Tuning an antibody Fv against a Sulfuricurvum hemerythrin-like protein

A tyrosine on a helix near the C-terminus, with leucines before it and acidic residues around it, marks this site on the hemerythrin-like domain-containing protein from Sulfuricurvum. Every structure and binding effect here comes from computation, with nothing measured.

The target sequence: MATGLEWSEEYRLGISGIDAQHEHLFEIVGRIAALDALTSTKEELKAILGELNSYMSEHFRDEEIYMRRIGFPAYEYHRNLHHEIIEFVNQSITTSPTLAMIRTKLKFIIKKALIDHIVTEDMKYKLYAETLKDYVDECTVELD

The starting antibody Fv: VH: EVQLVESGGGLVQPGGSLRLSCAASGFTISDYDMTWVRQAPGKGLEWVSVISTSGSTYYADSVKGRFTISRHNSKNTLFLQMNSLRAEDTAVYYCARVEYLAIMDVWGQGTTVTVSS VL: DIQMTQSPSSLSASVGDRVTITCRASQSIKKFLNWYQQKPGKAPKLLIFAAQILGTGAPSRFSGSGSGTDFTLTISSLQPEDFATYYCQQFRYRYRATFGQGTKLEIK

Folding the sequences together gives this model.
């Protein structure tokens, strides 16, 4: 199912652990999109949705650890965004009782929960980390 | 709730002295660089002084030798001792917390110093 | 040290206008520049840091760009609460941060 929901290199932050987790989230979503409405069971759907929820929570926890490690000023704001994304995904799933409804909403779920978040919010801590590294390097040179 | 509150401003004659205080709540001042920034009436912001987490102090040329920045960690309070005051020192004085990349992310509301004969 | 020159010194604009304020450094400061907003009678508030990163609580209509000596703050669609004075702050060298002279944005 080619829906424009695949991983793209433009989503890459350059932080290898986080990038790998982002790529894996897209893989999980692809498995939901590949479910067949005629032959797949509710148990299969629930299992993949549980995997998505568990992995997304783990990923956000790792991002939050990273943001604290680098001293990102907007850490608390970004952490609150993670809470909102989890709530949005859970609500979207619980209000969609069929596989067909979840697959129909999948585009909006992925766009909001992954693509928009990575491109707008995750990019902020990447740019901060790059600027901080450059600043620290320049301070070392300045001491001469 | 992170907060800075300045006090100690007032009217003083040229050549006089004044000590400003900046009380911090919601964070420990020794964990951050702390700075004083002033603003003369109708004018822009002017950096005055900074004290680093290690206790090193730095001053703008316009105040060097006359002003002393310090902090009392047990009181969680920043100070600015201003000596040999001049008319051009008339300003609102702000304290601010300094984050990485010189971000002044928390400011007090300021205290007014007027140097006039 | 490094001199920061803002342009214009003052600007009149209408609600809904796109506004551009510039800051020029006397020597390269790479991306080591922050922007602050100050409303009358209030302390400054961080708006943009590291030339381009939107500060916490700053509206998305604000954006920053530039590197080296020339920097721009843009407001895409001016709102009534944006009438204020804007300052850039360079931090090229530790403990020697300096401000531009400010740009006053007024209602037309």
């Amino acid at each position: 199912m080619a829906t424009g929901l695949e991983w793209s290199e433009e989503y890459r932050l350059g932080i290898s652990g986080i990038d790998a987790q982002h790529e894996h989230l897209f893989e999980i979503v692809g498995r939901i999109a590949a479910l067949d409405a005629l032959t797949s069971t509710k148990e299969e759907l629930k299992a993949i949705l549980g995997e998505l929820n568990s992995y997304m929570s783990e990923h956000f926890r790792d991002e939050e650890i990273y943001m604290r490690r680098i001293g990102f000023p907007a850490y608390e704001y970004h952490r609150n965004l993670h809470h909102e994304i989890i709530e949005f995904v859970n609500q979207s799933i619980t209000t969609s009782p069929t596989l067909a409804m979840i697959r129909t909403k999948l585009k909006f779920i992925i766009k909001k929960a992954l693509i928009d978040h990575i491109v707008t919010e995750d990019m902020k801590y990447k740019l901060y980390a790059e600027t901080l590294k450059d600043y620290v390097d320049e301070c070392t040179v300045e001491l001469d | 709730e992170v907060q800075l509150v300045e006090s100690g401003g007032g009217l003083v004659q040229p050549g006089g002295s004044l000590r400003l205080s900046c009380a911090a709540s919601g964070f420990t001042i020794s964990d951050y660089d702390m700075t004083w920034v002033r603003q003369a009436p109708g004018k822009g912001l002017e950096w005055v002084s900074v004290i680093s987490t290690s206790g090193s102090t730095y001053y703008a040329d316009s105040v060097k030798g006359r002003f002393t920045i310090s902090r009392h960690n047990s009181k969680n309070t920043l100070f600015l001792q201003m000596n040999s005051l001049r008319a051009e020192d008339t300003a609102v004085y702000y304290c601010a917390r300094v984050e990485y990349l010189a971000i002044m992310d928390v400011w007090g509301q300021g205290t007014t110093v007027t140097v006039s004969s | 040290d490094i001199q920061m020159t803002q342009s214009p010194s003052s600007l009149s604009a209408s609600v809904g206008d796109r506004v551009t304020i510039t800051c020029r450094a006397s020597q390269s400061i790479k991306k080591f520049l922050n922007w602050y907003q100050q409303k009358p009678g209030k302390a400054p508030k961080l708006l943009i840091f590291a030339a381009q990163i939107l500060g916490t609580g700053a509206p998305s209509r604000f954006s920053g760009s530039g590197s080296g000596t020339d920097f721009t703050l843009t407001i895409s669609s001016l709102q009534p609460e944006d009438f204020a004075t804007y300052y850039c702050q360079q931090f090229r060298y530790r403990y020697r941060a300096t401000f531009g002279q400010g740009t006053k944005l007024e209602i037309k």

Binder residues carry H: or L: for the heavy or light chain, and target residues have no prefix. Numbering is sequential along each chain and follows no antibody scheme. Each candidate is built on, and compared with, the best design so far, the parent sequence.

Candidate 1 is H:D31→S + H:V98→G + H:E99→L + L:I53→L. The three heavy-chain residues have no lasting contact with the target, while L:I53, in CDR-L2, rests against K124, L127 and Y128. With these mutations in place, predicted binding falls sharply. No reliable model of the complex emerges, so contacts cannot tell us which mutation is responsible.

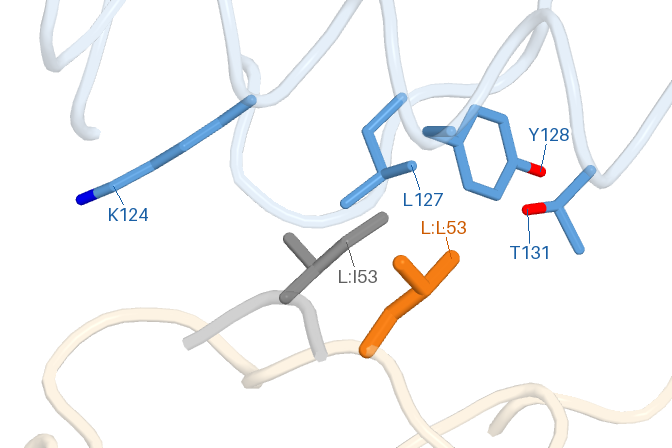
L:I53→L beside K124, L127 and Y128, with the old side chain gray, the new one orange and target residues blue. Dashes in these pictures mark polar contacts in a single prediction; the text counts only contacts that most of the models share.

Candidate 2 is H:Y100→R, in CDR-H3, where the tyrosine lies against G71 and L132. For this variant, predicted affinity rises. The arginine keeps the L132 contact and donates a hydrogen bond to the backbone of I70. Carbonyls at the end of a helix often lack partners, which may be why a long, positive side chain suits this spot. This becomes the parent sequence.

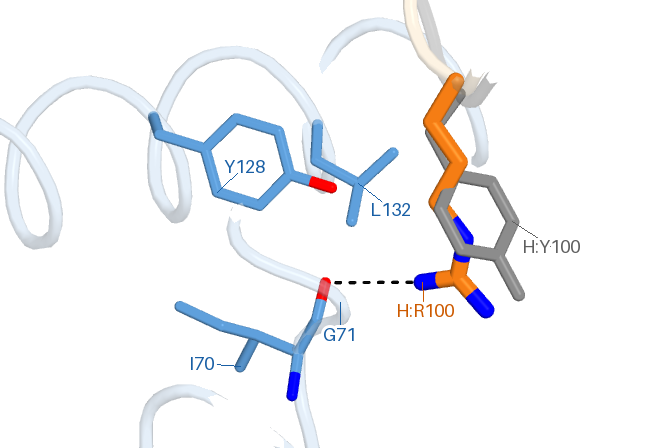
H:Y100→R with I70, G71 and L132.

Candidate 3 is L:Y95→H, at a CDR-L3 position that does not consistently reach the target. With this change, affinity is expected to stay put. Histidine finds no partner either, and the parent sequence keeps its tyrosine.

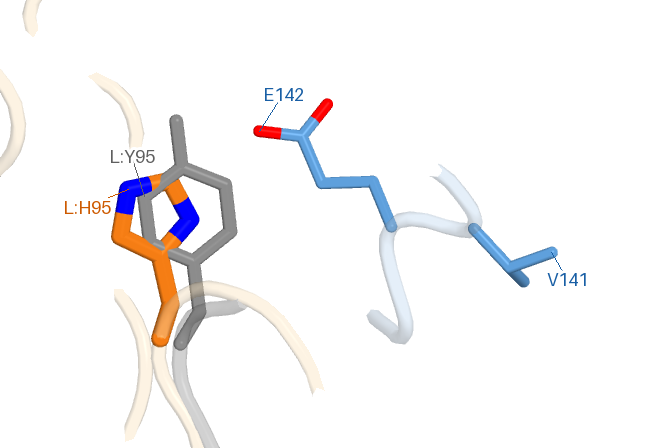
L:Y95→H with V141 and E142.

Candidate 4 is H:R100→K + L:K30→R + L:G55→A + L:A97→I. H:R100 engages I70 and L132, L:K30 in CDR-L1 forms a salt bridge with E138, and the other two make no stable contact. Modelled binding improves. H:K100 gives up the backbone hydrogen bond but stays on L132, while L:R30 pairs with both D134 and E138. These acids are a helical turn apart, and the broad guanidinium group can span them. That is a plausible source of the gain, although it is not isolated, and L:A55 and L:I97 could act without touching the target. All four mutations enter the parent sequence.

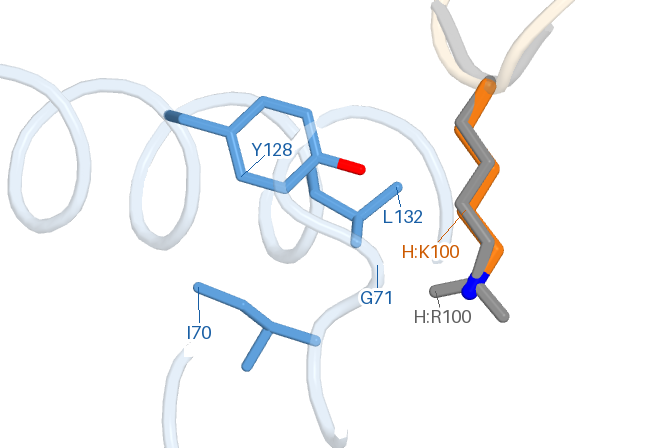
H:R100→K with I70, G71 and L132.

Candidate 5 is L:I53→M, replacing the isoleucine that meets K124, L127 and Y128. With methionine in place, computed binding drops steeply. It touches the same three residues, but nearby L:T56 loses its contact with Y77. Hydrophobicity alone seems insufficient here: a longer, more flexible side chain may seat CDR-L2 less well than a compact, β-branched one.

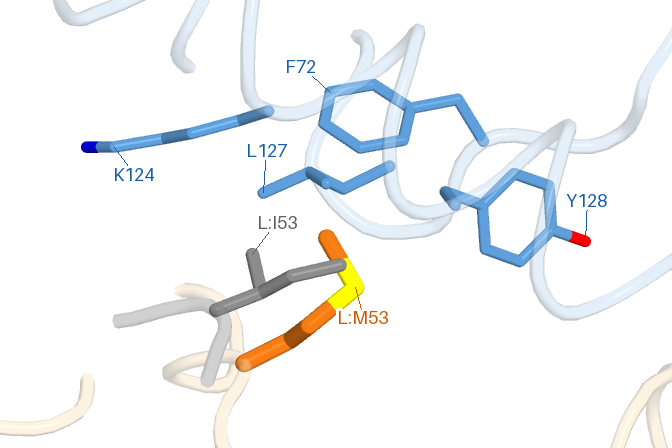
L:I53→M with F72, K124, L127 and Y128.

Candidate 6 repeats L:Y95→H on the present parent sequence, where the tyrosine still has no regular partner. Predicted affinity stays about level. The histidine again adds no contact and is not kept.

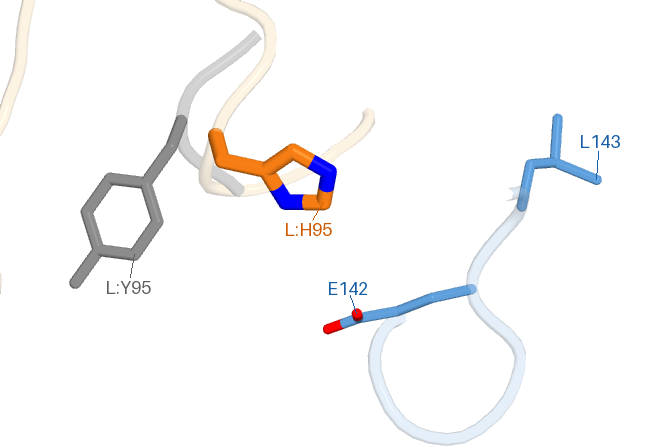
L:Y95→H with E142 and L143.

Candidate 7 is H:K100→Y + L:R30→K + L:R94→N. H:K100 leans on L132, L:R30 bridges D134 and E138, and L:R94 in CDR-L3 touches L143 while its backbone hydrogen-bonds to Y135. With these changes, affinity is expected to decrease. The tyrosine regains G71 and the asparagine still bonds to Y135, but L:K30 reaches only E138. Losing the D134 salt bridge may matter, as may removing two positive charges opposite an acidic stretch of the target.

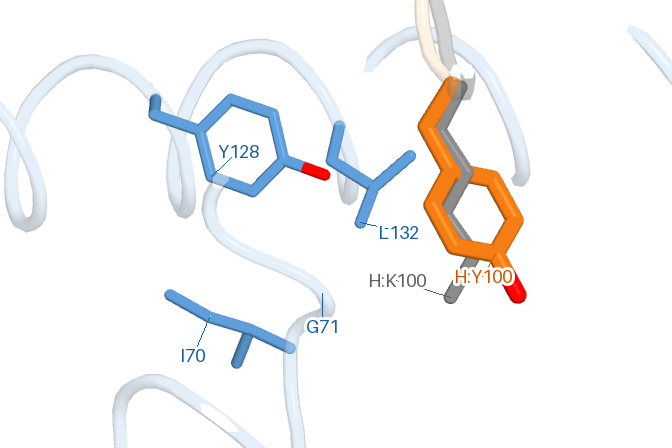
H:K100→Y with I70, G71 and L132.

Candidate 8 is H:K100→R + H:L101→F + L:F32→V + L:I53→L. H:L101 nestles among Y128, T131, L132 and Y135, and L:F32 covers T131, D134 and Y135. H:K100 meets L132, and L:I53 meets K124, L127 and Y128. Modelled binding deteriorates badly. The binder moves on the target: H:F101 retains only L132 and Y135, L:V32 retains only D134, and L:R30 no longer lies against E138. L:L53 keeps its neighbors, while new contacts, including a hydrogen bond from H:R100 to the R69 backbone, do not compensate. Enlarging one central side chain while shrinking another probably spoils the fit to the helix.

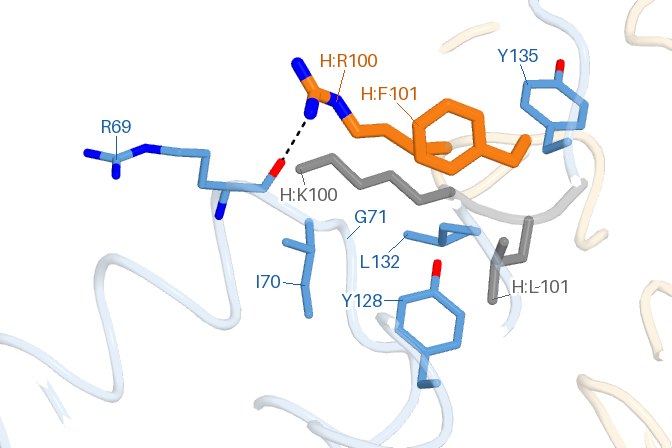
H:L101→F + H:K100→R with R69, I70, L132 and Y135, the old binder superimposed on the new pose.

Candidate 9 is H:L101→F + L:F32→L + L:A50→W + L:T56→A. The first two residues share T131 and Y135, L:A50 also sits against T131, and L:T56 touches Y77. With these in place, predicted binding falls a long way. The complex cannot be placed with confidence, so crowding around T131 by two larger rings is only a guess.

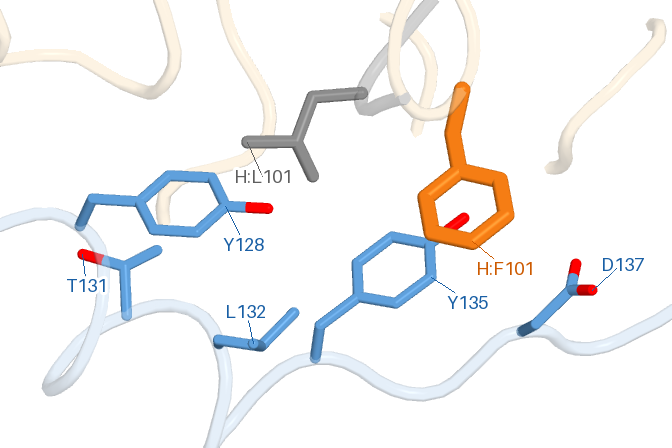
H:L101→F with Y128, T131, L132 and Y135.

Candidate 10 is H:K100→N + L:I53→K + L:T56→S + L:Y93→W. The old residues contact, in order, L132, the patch around L127, Y77 and E142. For this variant, computed affinity is far lower. Again there is no trustworthy pose to inspect. A lysine facing K124 and its hydrophobic neighbors would plausibly be costly, but any of the four could contribute.

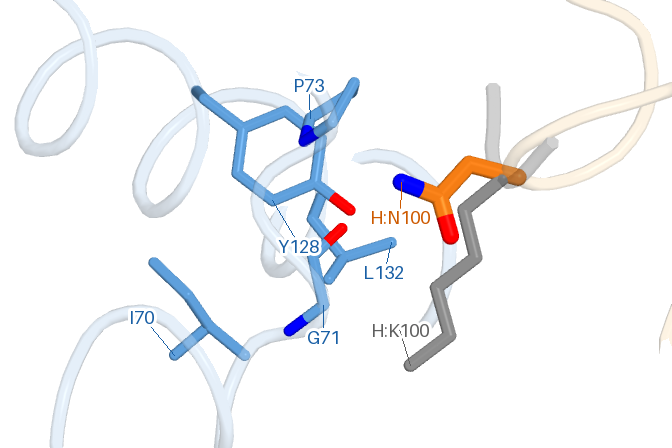
H:K100→N with I70, G71, P73 and L132, the variant superimposed on the earlier design's pose.

Candidate 11 is H:L101→G, removing the side chain that sits among Y128, T131, L132 and Y135. After this change, affinity is expected to decrease greatly. Glycine only grazes Y135, and the binder resettles, bringing L:F32 and L:F91 onto L132 at the expense of packing against D134 and E138. As a single mutation, this is good evidence that the leucine matters, probably by burying the helix's hydrophobic face and holding the other loops in register.

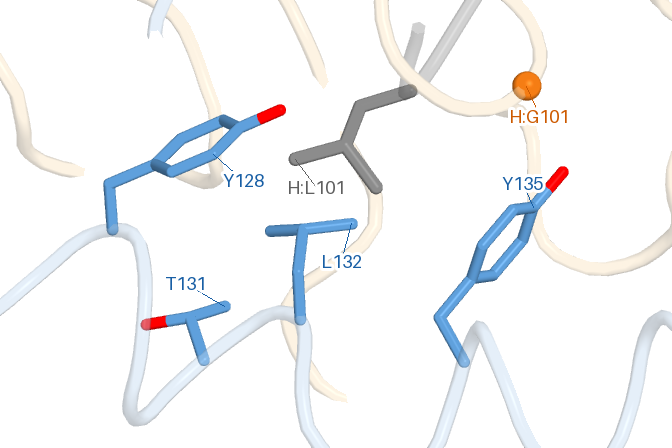
H:L101→G with Y128, T131, L132 and Y135.

Candidate 12 is H:L101→N + L:R30→H + L:F32→I + L:F91→Y. The leucine and both phenylalanines surround Y135, and the arginine pairs with D134 and E138. Modelled binding weakens. In a shifted pose, H:N101 hydrogen-bonds to Y128 and, like L:I32 and L:Y91, still meets Y135. However, packing on T131 and L132 is lost, and L:H30 touches D134 without a salt bridge. The new polar contacts appear to be a poor exchange for buried hydrophobic surface and charge pairing.

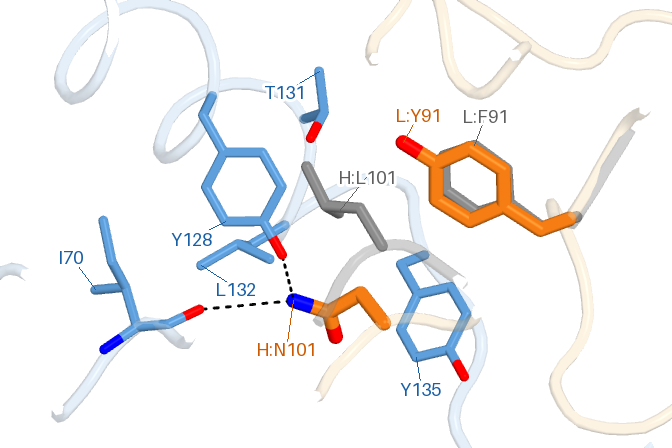
H:L101→N + L:F91→Y with Y128, T131, L132 and Y135, the old binder superimposed on the new pose.

Candidate 13 is H:L101→M + L:L54→G + L:R94→P. H:L101 fills its hydrophobic patch, L:L54 just brushes K124, and L:R94 engages Y135 and L143. With these in place, predicted binding falls. Methionine keeps all the leucine's partners and glycine remains marginal, while proline trades the Y135 hydrogen bond and L143 for contact with C139. Proline's lack of a backbone NH could explain the loss, though added flexibility at the other two positions could too.

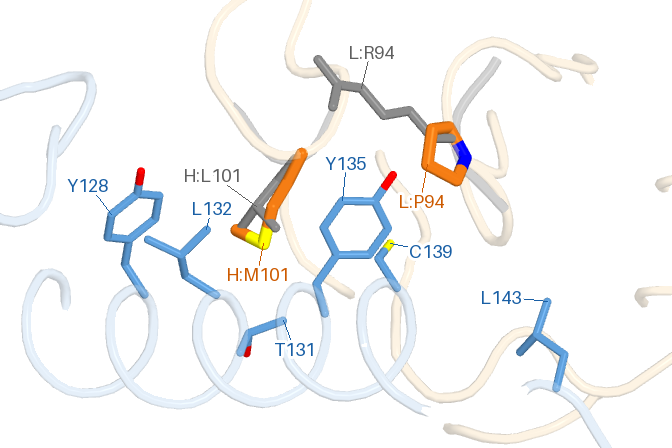
H:L101→M + L:R94→P with Y128, L132, Y135, C139 and L143.

Candidate 14 is L:R94→S alone, at the residue that bonds to Y135 and touches L143. For this variant, computed affinity is about unchanged. Serine lets go of L143 but still hydrogen-bonds to Y135, suggesting that the arginine's length and charge are dispensable. The parent sequence retains L:R94.

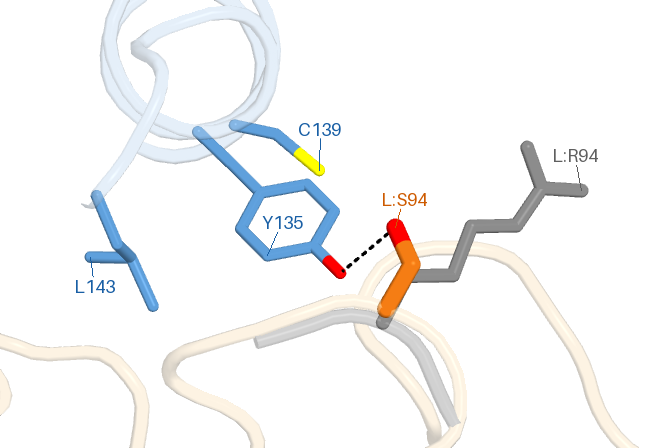
L:R94→S with Y135, C139 and L143.

Candidate 15 is L:R30→P + L:F49→Y + L:L54→F. L:R30 holds D134 and E138, the framework residue L:F49 lies against Y128, and L:L54 skims K124. With these changes, affinity is expected to decrease. The two new aromatics make much the same contacts as their predecessors, and the L:F91 backbone gains a hydrogen bond to Y135. Proline, however, scarcely reaches E138, so the missing salt bridges are the likeliest cause.

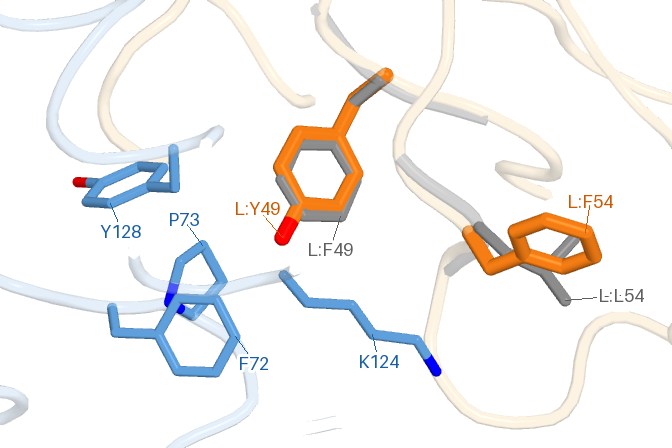
L:F49→Y + L:L54→F with F72, P73, K124 and Y128.

Candidate 16 is H:V98→Q + H:E99→L + L:I53→V. Neither CDR-H3 residue has a persistent contact, and L:I53 sits on K124, L127 and Y128. Modelled binding improves. H:L99 now rests on the nonpolar ring of P73, H:Q98 stays off the target, and L:V53 keeps K124 and L127 while releasing Y128. The L:F91 backbone also bonds to Y135. The leucine probably extends the hydrophobic interface while valine preserves β-branching, but their contributions cannot be separated, and H:E99→L did not rescue candidate 1. All three mutations join the parent sequence.

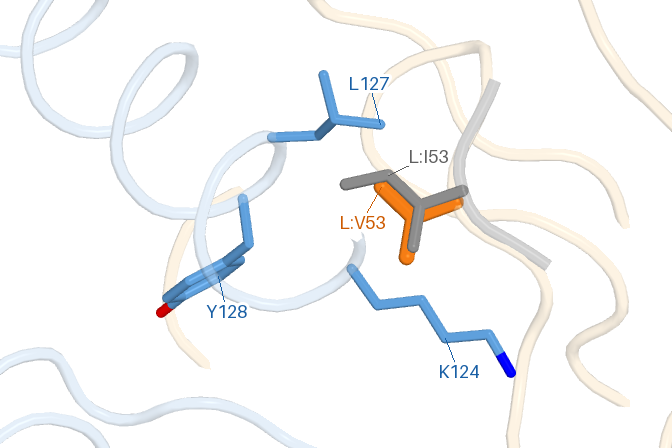
L:I53→V with K124, L127 and Y128.

Candidate 17 is H:T53→S + L:R30→K + L:V53→F + L:R94→N. H:T53, in CDR-H2, has no regular partner. L:R30 pairs with both acids, L:V53 meets K124 and L127, and L:R94 now bonds to Y135 and the E142 backbone. With these in place, predicted binding falls. H:S53 stays clear of the target, L:K30 loses D134, L:F53 keeps only L127, and L:N94 moves to a backbone hydrogen bond with C139. L:F32 and L:A50 also come off T131, so the bulky ring and the lost salt bridge may together loosen the light chain's hold on the helix.

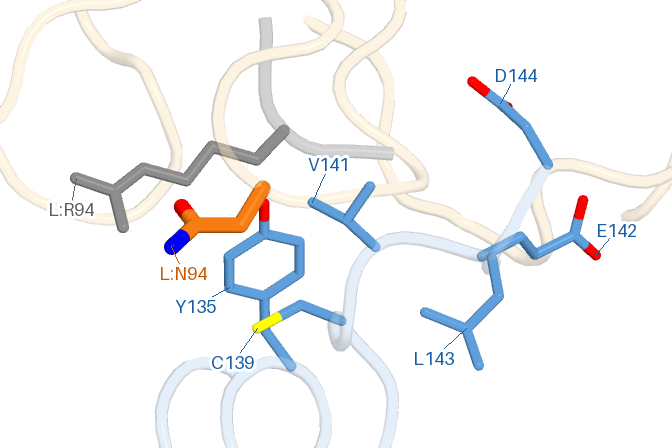
L:R94→N with Y135, C139 and E142.

The best design overall is candidate 16, which is predicted to bind far better than the start. It carries H:V98→Q + H:E99→L + H:Y100→K + L:K30→R + L:I53→V + L:G55→A + L:A97→I.

Its sequence: VH: EVQLVESGGGLVQPGGSLRLSCAASGFTISDYDMTWVRQAPGKGLEWVSVISTSGSTYYADSVKGRFTISRHNSKNTLFLQMNSLRAEDTAVYYCARQLKLAIMDVWGQGTTVTVSS VL: DIQMTQSPSSLSASVGDRVTITCRASQSIRKFLNWYQQKPGKAPKLLIFAAQVLATGAPSRFSGSGSGTDFTLTISSLQPEDFATYYCQQFRYRYRITFGQGTKLEIK

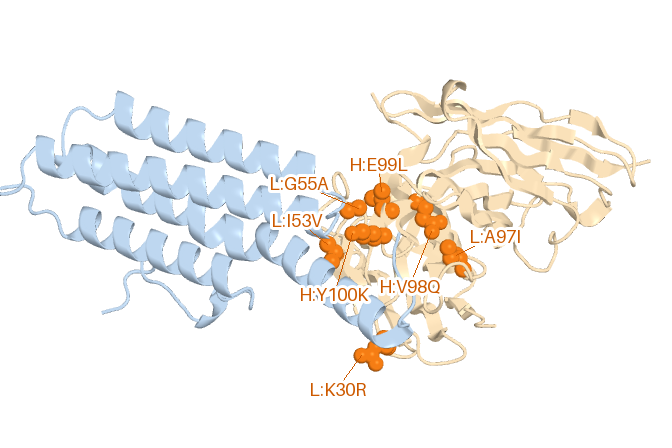
The whole final complex, with the target pale blue, the binder pale orange and side chains that differ from the start as orange spheres.

The predictions favor a binder that fits closely along the helical surface from K124 to E138. At the center they favor leucine at H:101, against Y128, T131, L132 and Y135. The best design surrounds it with aromatic L:F32 and L:F91 and small L:A50, though none of these was varied alone. Toward the acidic end, the preference appears to be arginine at L:30, reaching both D134 and E138, and a residue at L:94 that can hydrogen-bond to Y135, for which serine does about as well as arginine. At the other end it is a compact, β-branched valine or isoleucine at L:53. Lysine or arginine at H:100 suits the edge by L132, and leucine at H:99 may add useful packing on P73.

The predictions argue against stripping the side chain from H:101 or putting methionine at L:53. Less directly, since these changes came in combinations, they also disfavor large rings at H:101 or L:50, bulky or charged residues at L:53, and any replacement at L:30 that gives up a salt bridge.